The target is a PTS EIIA type-2 domain-containing protein from bacteria: MRLEEILAVDAIEVNIGVKDKSELLARMVELAAKSGRVNNREEVLKDIIERERLMSTGIGKGIALPHAKTNGVDDTVGSFVILRDVLDFESLDGEPVKLAFMLLGREANVGLHLRILSKISRILNDDEYKERILSMGSGMELIDFFKNLEEEE

The starting binder is a nanobody (VHH) of 122 residues: DVQLVESGGGLVQAGGSLRLSCAASGFTFSSYYMYWGRQAPGKGREWVSGIKPDGSPTAYASSVKGRFTISRDNAKNTLYLQMNNLKPEDTALYYCARLDENGIPDPDFTYWGQGTQVTVSS

Here is the predicted structure of the unmutated complex.
């Protein structure tokens, strides 16, 4: 599954301002809901908060990958943000977060979701790609970037 | 078979210290991210600390920063948690966990130990 299939342009915000981790998670659920695949926002938010409490999804180097299994979505859906100011996310390396990709889906698709998370993690951990992403001014630029990367393989 | 066996728990007075160990077998220990978690009575599981395959950098939950130190000895296939200045709130079942090689924390791809009990008296 290609990233453009799960990440609507409207689900991307390239200069989001939030004050803490809790607000970031809520805002990313709202963004994901713009794709039309979220049928119960309260359930989704509850599930993402419970998942995050078990293990931080801040994977290091300024990157968070919040994700959850949830019946509050009809199908796999994501959201993506570039933060205006770095944020403490309790990441594995103790560094604040600048980029986040949220992935929501049903339990039946867990294997697919891990492949998607692994793909985005590889992209975001590449320093050249991360710098290009951080300089983007719109969600359309980000979608085009992912399309081009996935076509080059 | 993957096995994770915790030890070193016990009863300790507030302000005291304990060192927990997790003996790992059945996999190439040095290739995996490792974690400590805990579950207090009547509460859900929570993350405590994680460590990369090479032993650096380390991360800690805010409730334990400055008091707990995670470490690993890849030659001995052992994960450690040094717990200092213990508080009654630290009373919990402590367990170690192994994640997959790419370090994406997900319960479905996590192996859990059975845990060792830590009880901190006031």
């Amino acid at each position: 599954m290609r990233l453009e299939e799960i990440l609507a342009v409207d689900a991307i915000e390239v200069n989001i301002g939030v004050k803490d981790k809790s607000e970031l998670l809520a805002r990313m659920v709202e963004l994901a809901a713009k794709s039309g695949r979220v049928n119960n926002r309260e359930e989704v938010l509850k599930d993402i908060i419970e998942r995050e409490r078990l293990m931080s999804t801040g994977i290091g180097k300024g990157i968070a990958l919040p994700h959850a299994k949830t019946n509050g979505v009809d199908d796999t859906v994501g959201s993506f943000v570039i933060l205006r100011d770095v944020l403490d996310f309790e990441s594995l390396d103790g560094e604040p977060v600048k980029l986040a990709f949220m992935l929501l889906g049903r339990e039946a698709n867990v294997g697919l979701h891990l492949r998607i998370l692994s793909k985005i993690s590889r992209i975001l951990n590449d320093d050249e790609y991360k710098e290009r992403i951080l300089s983007m001014g719109s969600g359309m630029e980000l979608i085009d970037f992912f399309k081009n990367l996935e076509e080059e393989e | 078979d993957v096995q994770l066996v915790e030890s070193g728990g016990g009863l300790v007075q507030a302000g005291g210290s304990l060192r927990l160990s997790c003996a790992a077998s059945g996999f190439t220990f040095s290739s995996y991210y490792m974690y400590w978690g805990r579950q207090a009575p009547g509460k859900g599981r929570e993350w405590v600390s994680g460590i990369k395959p090479d032993g650096s950098p380390t991360a800690y939950a805010s409730s334990v920063k400055g008091r707990f130190t995670i470490s690993r000895d890849n030659a001995k296939n052992t994960l450690y948690l040094q717990m200092n200045n213990l508080k009654p709130e630290d009373t919990a079942l402590y367990y170690c966990a192994r994640l997959d090689e790419n370090g994406i924390p997900d319960p479905d791809f996590t192996y859990w130990g059975q845990g060792t009990q830590v009880t901190v008296s006031s």

The site comprises the target's helix and loop from Arg51 to Ile59, the strand residues His67 and Lys69, a loop from Glu90 to Gly94, and a helical surface from Val110 to Ser121. The nanobody meets it mainly through CDR3, with help from CDR1 and the framework. Numbering is sequential along each chain and follows no antibody scheme. All structures and outcomes here are predictions from models, untested by experiment.

## Trial 1: Pro105Tyr

In terms of predicted binding, Pro105Tyr in CDR3 is a step backward from the starting design. The proline nestles against the target's Met55, Thr57 and Ile59 while its backbone hydrogen-bonds to Arg51. With tyrosine, the nanobody cannot be placed reliably on the target, so the new contacts are unknown. A large, rotatable ring may be a poor substitute for a compact one that restrains the backbone.

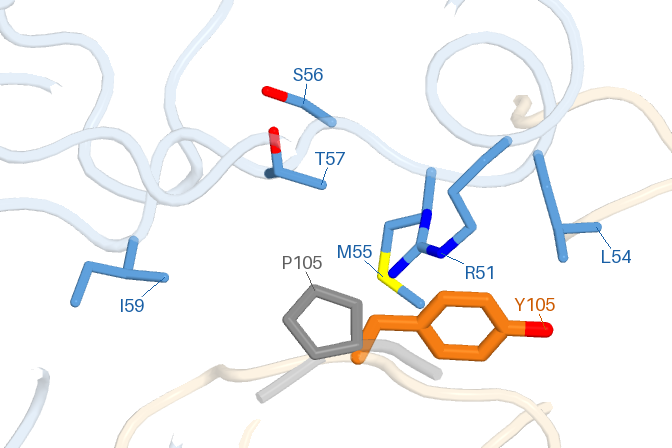
Pro105Tyr, with the old side chain in gray, the new one in orange, and target residues including Arg51, Met55 and Ile59 in blue. Here and below, any dashes link polar atoms that lie close in one sampled model; a bond that most other predictions lack is treated as absent in the text.

## Trial 2: Ala59Tyr and Pro105Ile

The variant carrying Ala59Tyr and Pro105Ile is predicted to bind less tightly than the starting design. The binder's Ala59, in CDR2, only grazes the target's Ser91, and the variant yields no dependable model of the complex. Losing Pro105 is again a plausible cause, but the two mutations cannot be separated. The starting design remains the current lead.

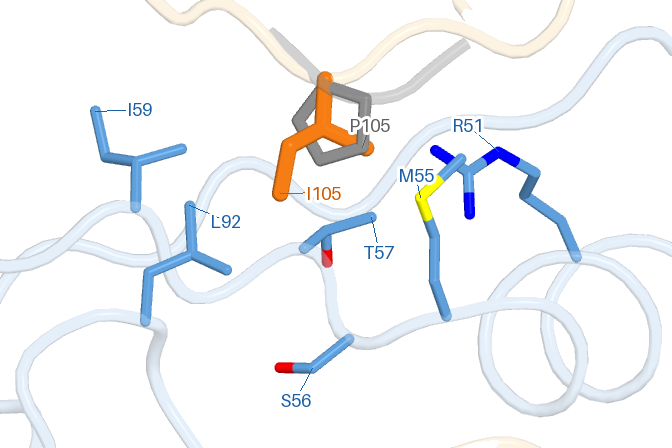
Pro105Ile among target residues including Arg51, Met55, Thr57 and Ile59.

## Trial 3: Tyr33Ile and Thr58Asn

Tyr33Ile in CDR1 and Thr58Asn in CDR2 together raise predicted binding above that of the current lead. Tyr33 rests on the target's Leu92, whereas Ile33 has no steady partner. Asn58, like the threonine before it, only brushes the target's Leu92, Asp93 and Gly94. Nearby, the binder's Tyr35 gains contact with the target's Met55, which may reflect a resettled interface, but the mutated residues' own contacts do not explain the gain. Both mutations are carried forward.

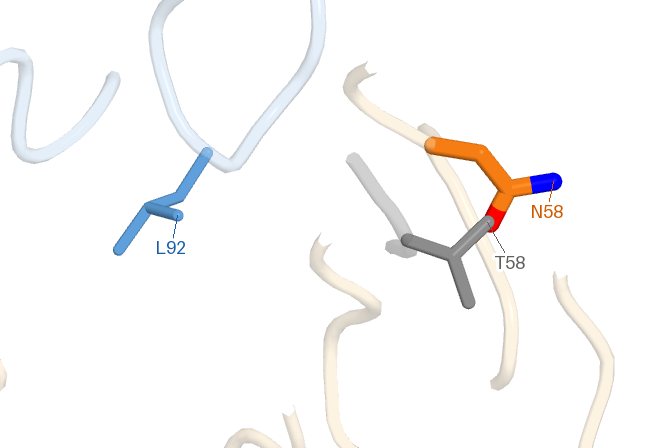
Thr58Asn beside the target's Leu92.

## Trial 4: Lys52Val

For computed binding, Lys52Val in CDR2 is neither a gain nor a loss. Both side chains lie against the target's Asp93. The lysine forms no salt bridge there in the model, which may be why its charge is dispensable. The current lead keeps Lys52.

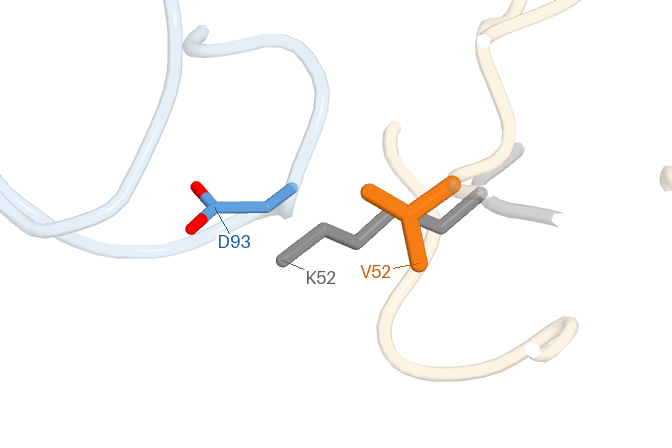
Lys52Val beside the target's Asp93.

## Trial 5: Phe109Trp

The Phe109Trp variant is expected to bind about as tightly as the current lead. Either aromatic ring at this CDR3 position leans on Leu114 in the target's helix. The larger indole finds no additional partner, and the mutation is not kept.

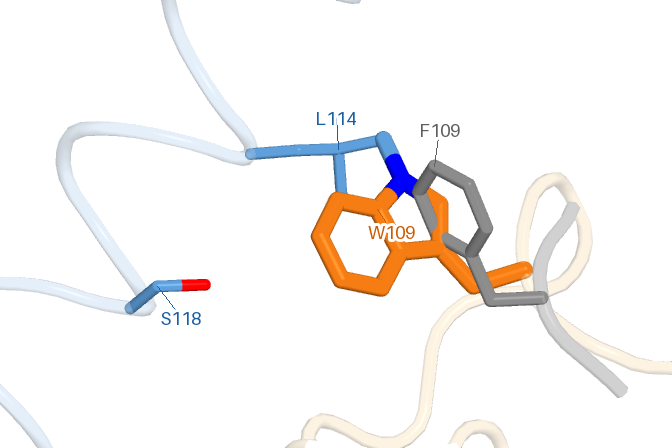
Phe109Trp near the target's Leu114 and Ser118.

## Trial 6: Pro107Tyr

With Pro107Tyr in CDR3, predicted binding goes down relative to the current lead. Pro107 sits against the target's Arg51, while the tyrosine variant has no trustworthy bound arrangement. The proline may help shape the loop, or tyrosine may be too large for the space. Pro107 stays.

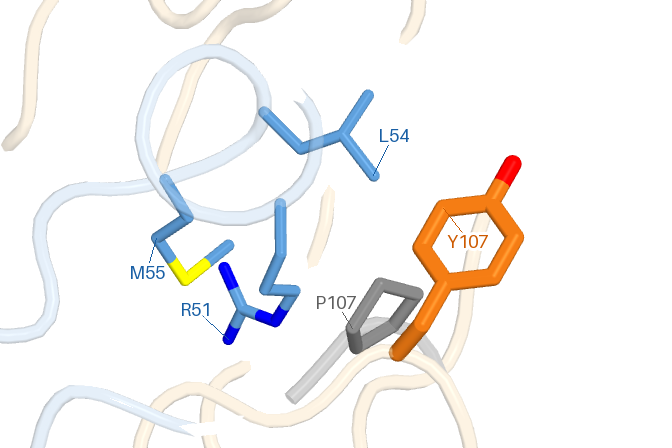
Pro107Tyr with the target's Arg51, Leu54 and Met55.

## Trial 7: Gly50Tyr

In terms of modelled binding, Gly50Tyr in CDR2 is an improvement over the current lead. Glycine scarcely reaches the target's Leu92. Tyrosine lies against that leucine and hydrogen-bonds to the backbone of the target's Ser56, a pairing that suits a nonpolar ring tipped with a hydroxyl. The binder's framework Arg45 also comes into contact with the target's Leu54. Tyr50 is carried forward.

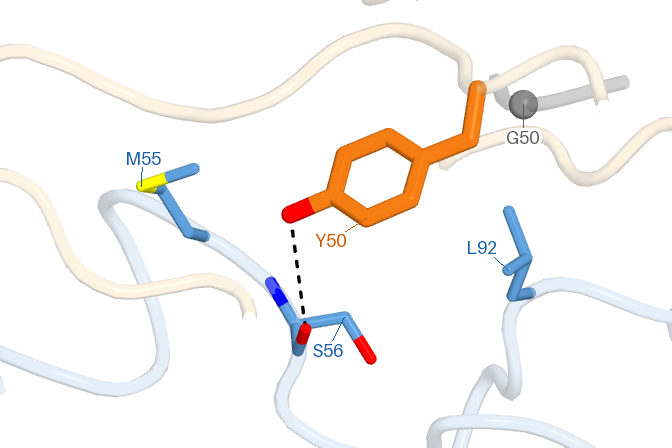
Gly50Tyr with the target's Met55, Ser56 and Leu92.

## Trial 8: Phe109Leu

The complex with the Phe109Leu variant is predicted to be tighter than that with the current lead. Phenylalanine touches the target's Val110 and Leu114, and leucine retains only Leu114. Elsewhere, the binder's Glu46 and Trp47 meet the target's Arg53 and its Asp106 meets Leu114, although its Ile104 leaves the target's Leu117. The smaller hydrophobic side chain may let the rest of the nanobody seat better. Leu109 joins the current lead.

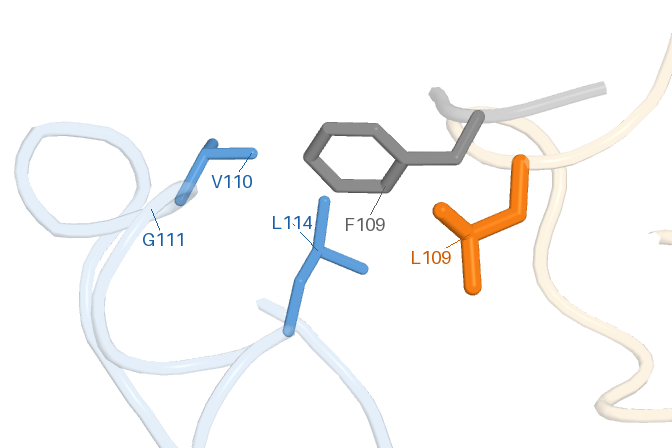
Phe109Leu near the target's Val110, Gly111 and Leu114.

## Trial 9: Tyr50Trp and Asp106His

Tyr50Trp in CDR2 and Asp106His in CDR3 together lower predicted binding. Trp50 preserves the tyrosine's contacts with the target's Met55 and Leu92 but lacks its hydrogen bond to Ser56. His106 lies against the target's His67 and Leu114, without the aspartate's hydrogen bond to His67. Either missing bond could account for the loss, and neither mutation is kept.

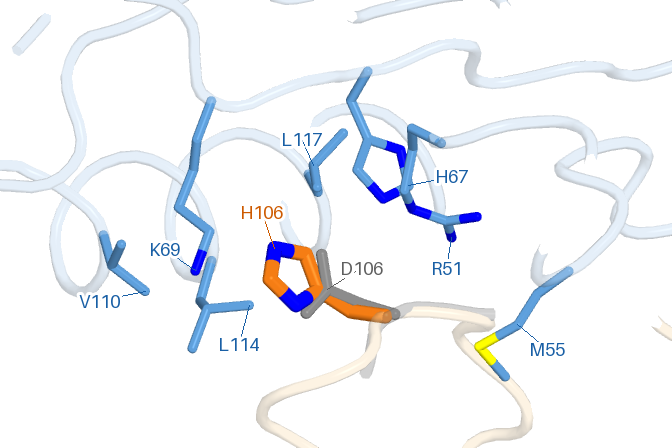
Asp106His among target residues including His67, Lys69 and Leu114.

## Trial 10: Lys52Val in a new background

As far as predicted binding goes, Lys52Val again brings neither gain nor loss, now with Tyr50 and Leu109 in place. Lysine is only fleetingly in touch with the target's Asp93, and valine with its Leu92. Exchanging such marginal contacts appears to matter little, and the current lead is unchanged.

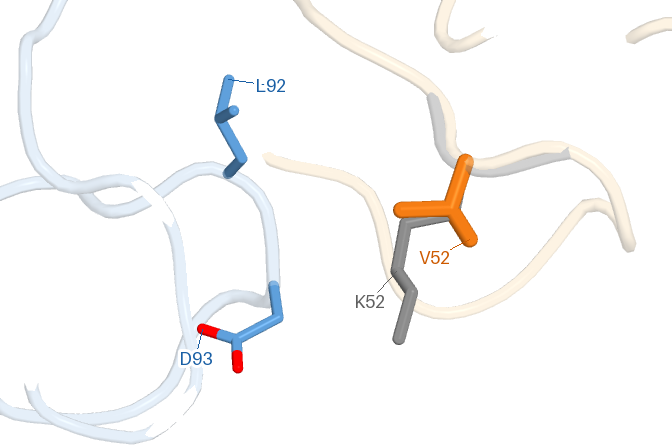
Lys52Val near the target's Leu92 and Asp93.

## Trial 11: Tyr50Gly

The Tyr50Gly revertant is computed to bind less tightly than the current lead. It gives up the hydrogen bond to the target's Ser56 and the contact with Met55, and hardly reaches Leu92. The binder's Tyr35 picks up Leu92 but loses its hydrogen bond to the backbone of the target's Leu54, a residue from which framework Trp47 also parts. Tyr50 thus seems to support its neighbours' contacts as well as making its own, and it stays.

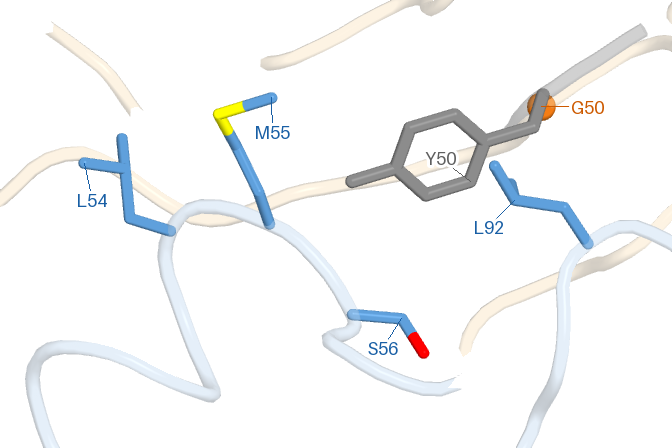
Tyr50Gly with the target's Leu54, Met55, Ser56 and Leu92.

## Trial 12: Leu109Asn

With Leu109Asn on the binder, expected binding falls below that of the current lead. Asparagine still reaches the target's Leu114, but a polar amide is probably a poorer match for this nonpolar neighbour. The binder's Ile104 and Asp108 gain contacts with the target's Leu117 and Val110, respectively, while framework Glu46 and Trp47 lose theirs with Arg53. Smaller size alone therefore seems insufficient to explain leucine's advantage over phenylalanine. Leu109 is retained.

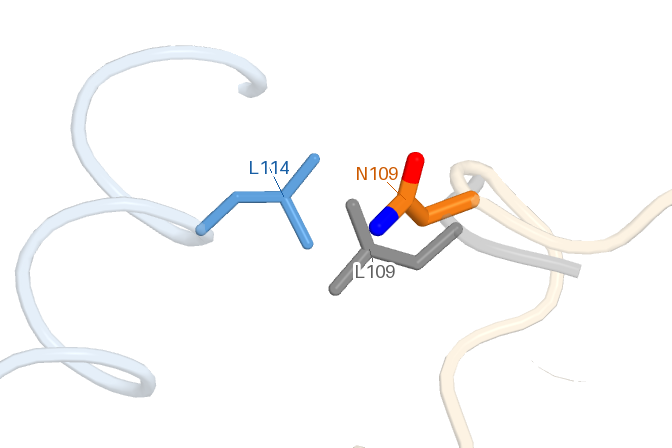
Leu109Asn beside the target's Leu114.

## Trial 13: Lys52Val and Asn102Asp

In predicted binding, Lys52Val with Asn102Asp is level with the current lead. Position 52 again trades a glancing contact with the target's Asp93 for one with Leu92. Asn102 in CDR3 hydrogen-bonds to the target's Ser118 in the starting design, but it has no stable partner in the current lead, and aspartate finds none either. Neither mutation is adopted.

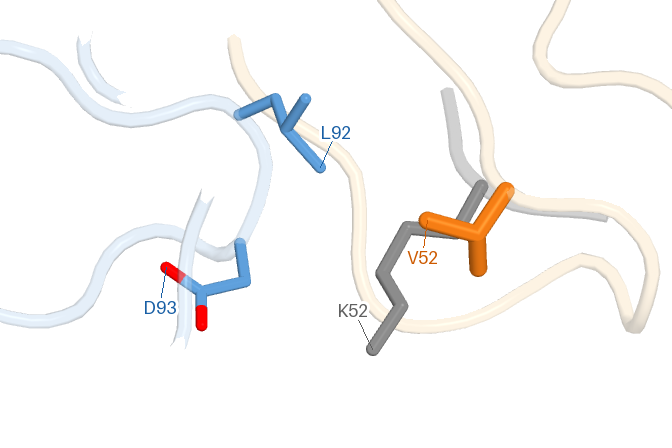
Lys52Val with the target's Leu92 and Asp93.

## Trial 14: Leu99Ile and Asp108Gly

The variant with Leu99Ile and Asp108Gly, both in CDR3, is predicted to bind less tightly than the current lead. Leu99 presses against the target's Met55, which isoleucine, branching nearer the backbone, only skims. Gly108 forfeits the aspartate's salt bridge to the target's Lys69 and its contact with Leu114. Packing against the target's Ser56 also passes from the binder's Trp47 to Tyr50. Either mutation could be responsible, and both are dropped.

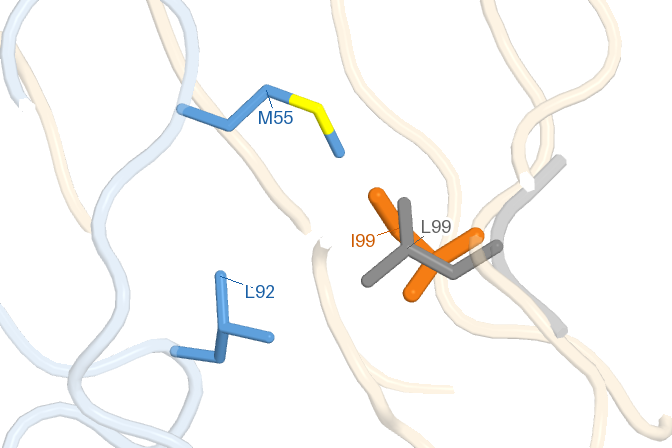
Leu99Ile near the target's Met55 and Leu92.

## Trial 15: Pro105Gly

Pro105Gly takes predicted binding far below that of the current lead. The backbone hydrogen bond to the target's Arg51 survives, but the ring's contacts with Met55, Ser56, Thr57 and Ile59 vanish. The binder's Trp47, Ile104 and Pro107 also lose touch with the target's Ser56, Ser118 and Met55, respectively. Since tyrosine also fares poorly here, as does the variant containing isoleucine, proline probably supplies both a close fit and a stiff loop. It remains in place.

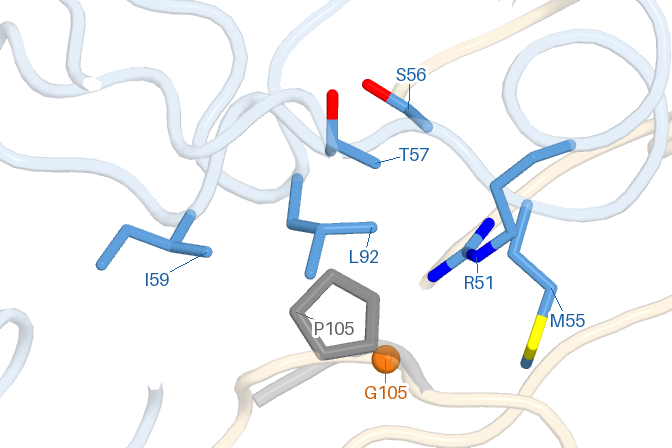
Pro105Gly among target residues including Arg51, Met55, Ser56, Thr57 and Ile59.

## Trial 16: Lys52Val and Pro57Gly

In terms of predicted binding, Lys52Val with Pro57Gly, both in CDR2, improves on the current lead. Val52 settles against the target's Asp93, which lysine only grazes, while Gly57 exchanges the proline's firm contact with Asp93 for light ones with Leu92 and Asp93. The binder's Asn58 gains a backbone-to-backbone hydrogen bond with the target's Gly94, and its Ile33 reaches Leu92, although its Trp47 and Asp106 leave the target's Met55 and Leu114, respectively.

Because Lys52Val alone is neutral in this same background, the gain appears to need Pro57Gly, by itself or in concert with the valine. Glycine may free the backbone to approach the target's loop. Both mutations are kept.

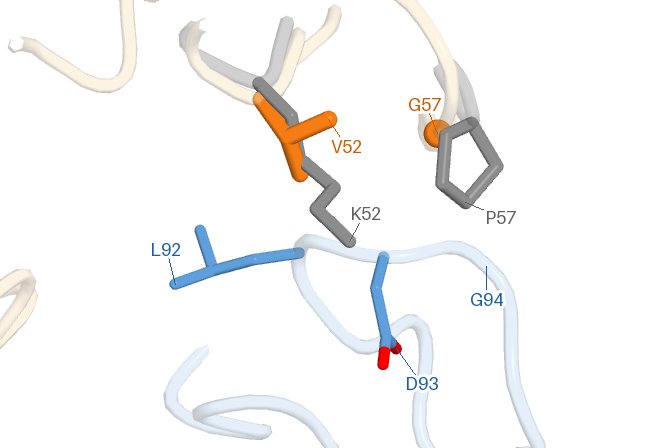
Lys52Val and Pro57Gly with the target's Leu92, Asp93 and Gly94.

## The resulting design

The best design overall carries Tyr33Ile, Gly50Tyr, Lys52Val, Pro57Gly, Thr58Asn and Phe109Leu. It is predicted to bind far better than the starting design, and its interface is modelled with confidence.

Its sequence is: DVQLVESGGGLVQAGGSLRLSCAASGFTFSSYIMYWGRQAPGKGREWVSYIVPDGSGNAYASSVKGRFTISRDNAKNTLYLQMNNLKPEDTALYYCARLDENGIPDPDLTYWGQGTQVTVSS

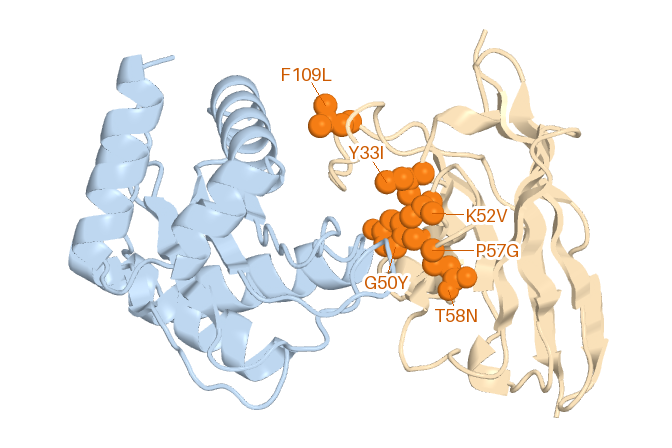
The whole final complex, with the target in pale blue, the binder in pale orange, and side chains that differ from the start as orange spheres.

## What this target asks of a binder

The predictions favor a binder that surrounds the target's Leu54, Met55 and Leu92 with nonpolar surface and hydrogen-bonds to the nearby backbone. In the nanobody, Pro105 is the clearest requirement, with Pro107 worth preserving beside it. Position 50 favors tyrosine, which offers both a ring and a hydroxyl. Tyr35, Leu99 and Thr110 add to this surface, as do framework Trp47 and Trp112, while framework Glu46 forms a salt bridge with the target's Arg53.

Opposite the target's Leu114, binder position 109 favors a medium-sized aliphatic side chain over an aromatic or polar one. The binder's Asp106 and Asp108 complement the target's His67 and Lys69 and seem best retained, though each is replaced only alongside another mutation. In CDR2, the models favor Gly57 in the company of Val52 and Asn58, whereas exchanging lysine for valine at 52 by itself, or together with aspartate at 102, makes little difference.

The changes to avoid, on these predictions, are replacing the CDR3 prolines, stripping the side chain from position 50, making position 109 polar, and giving up the polar contacts with the target's Ser56, His67 and Lys69.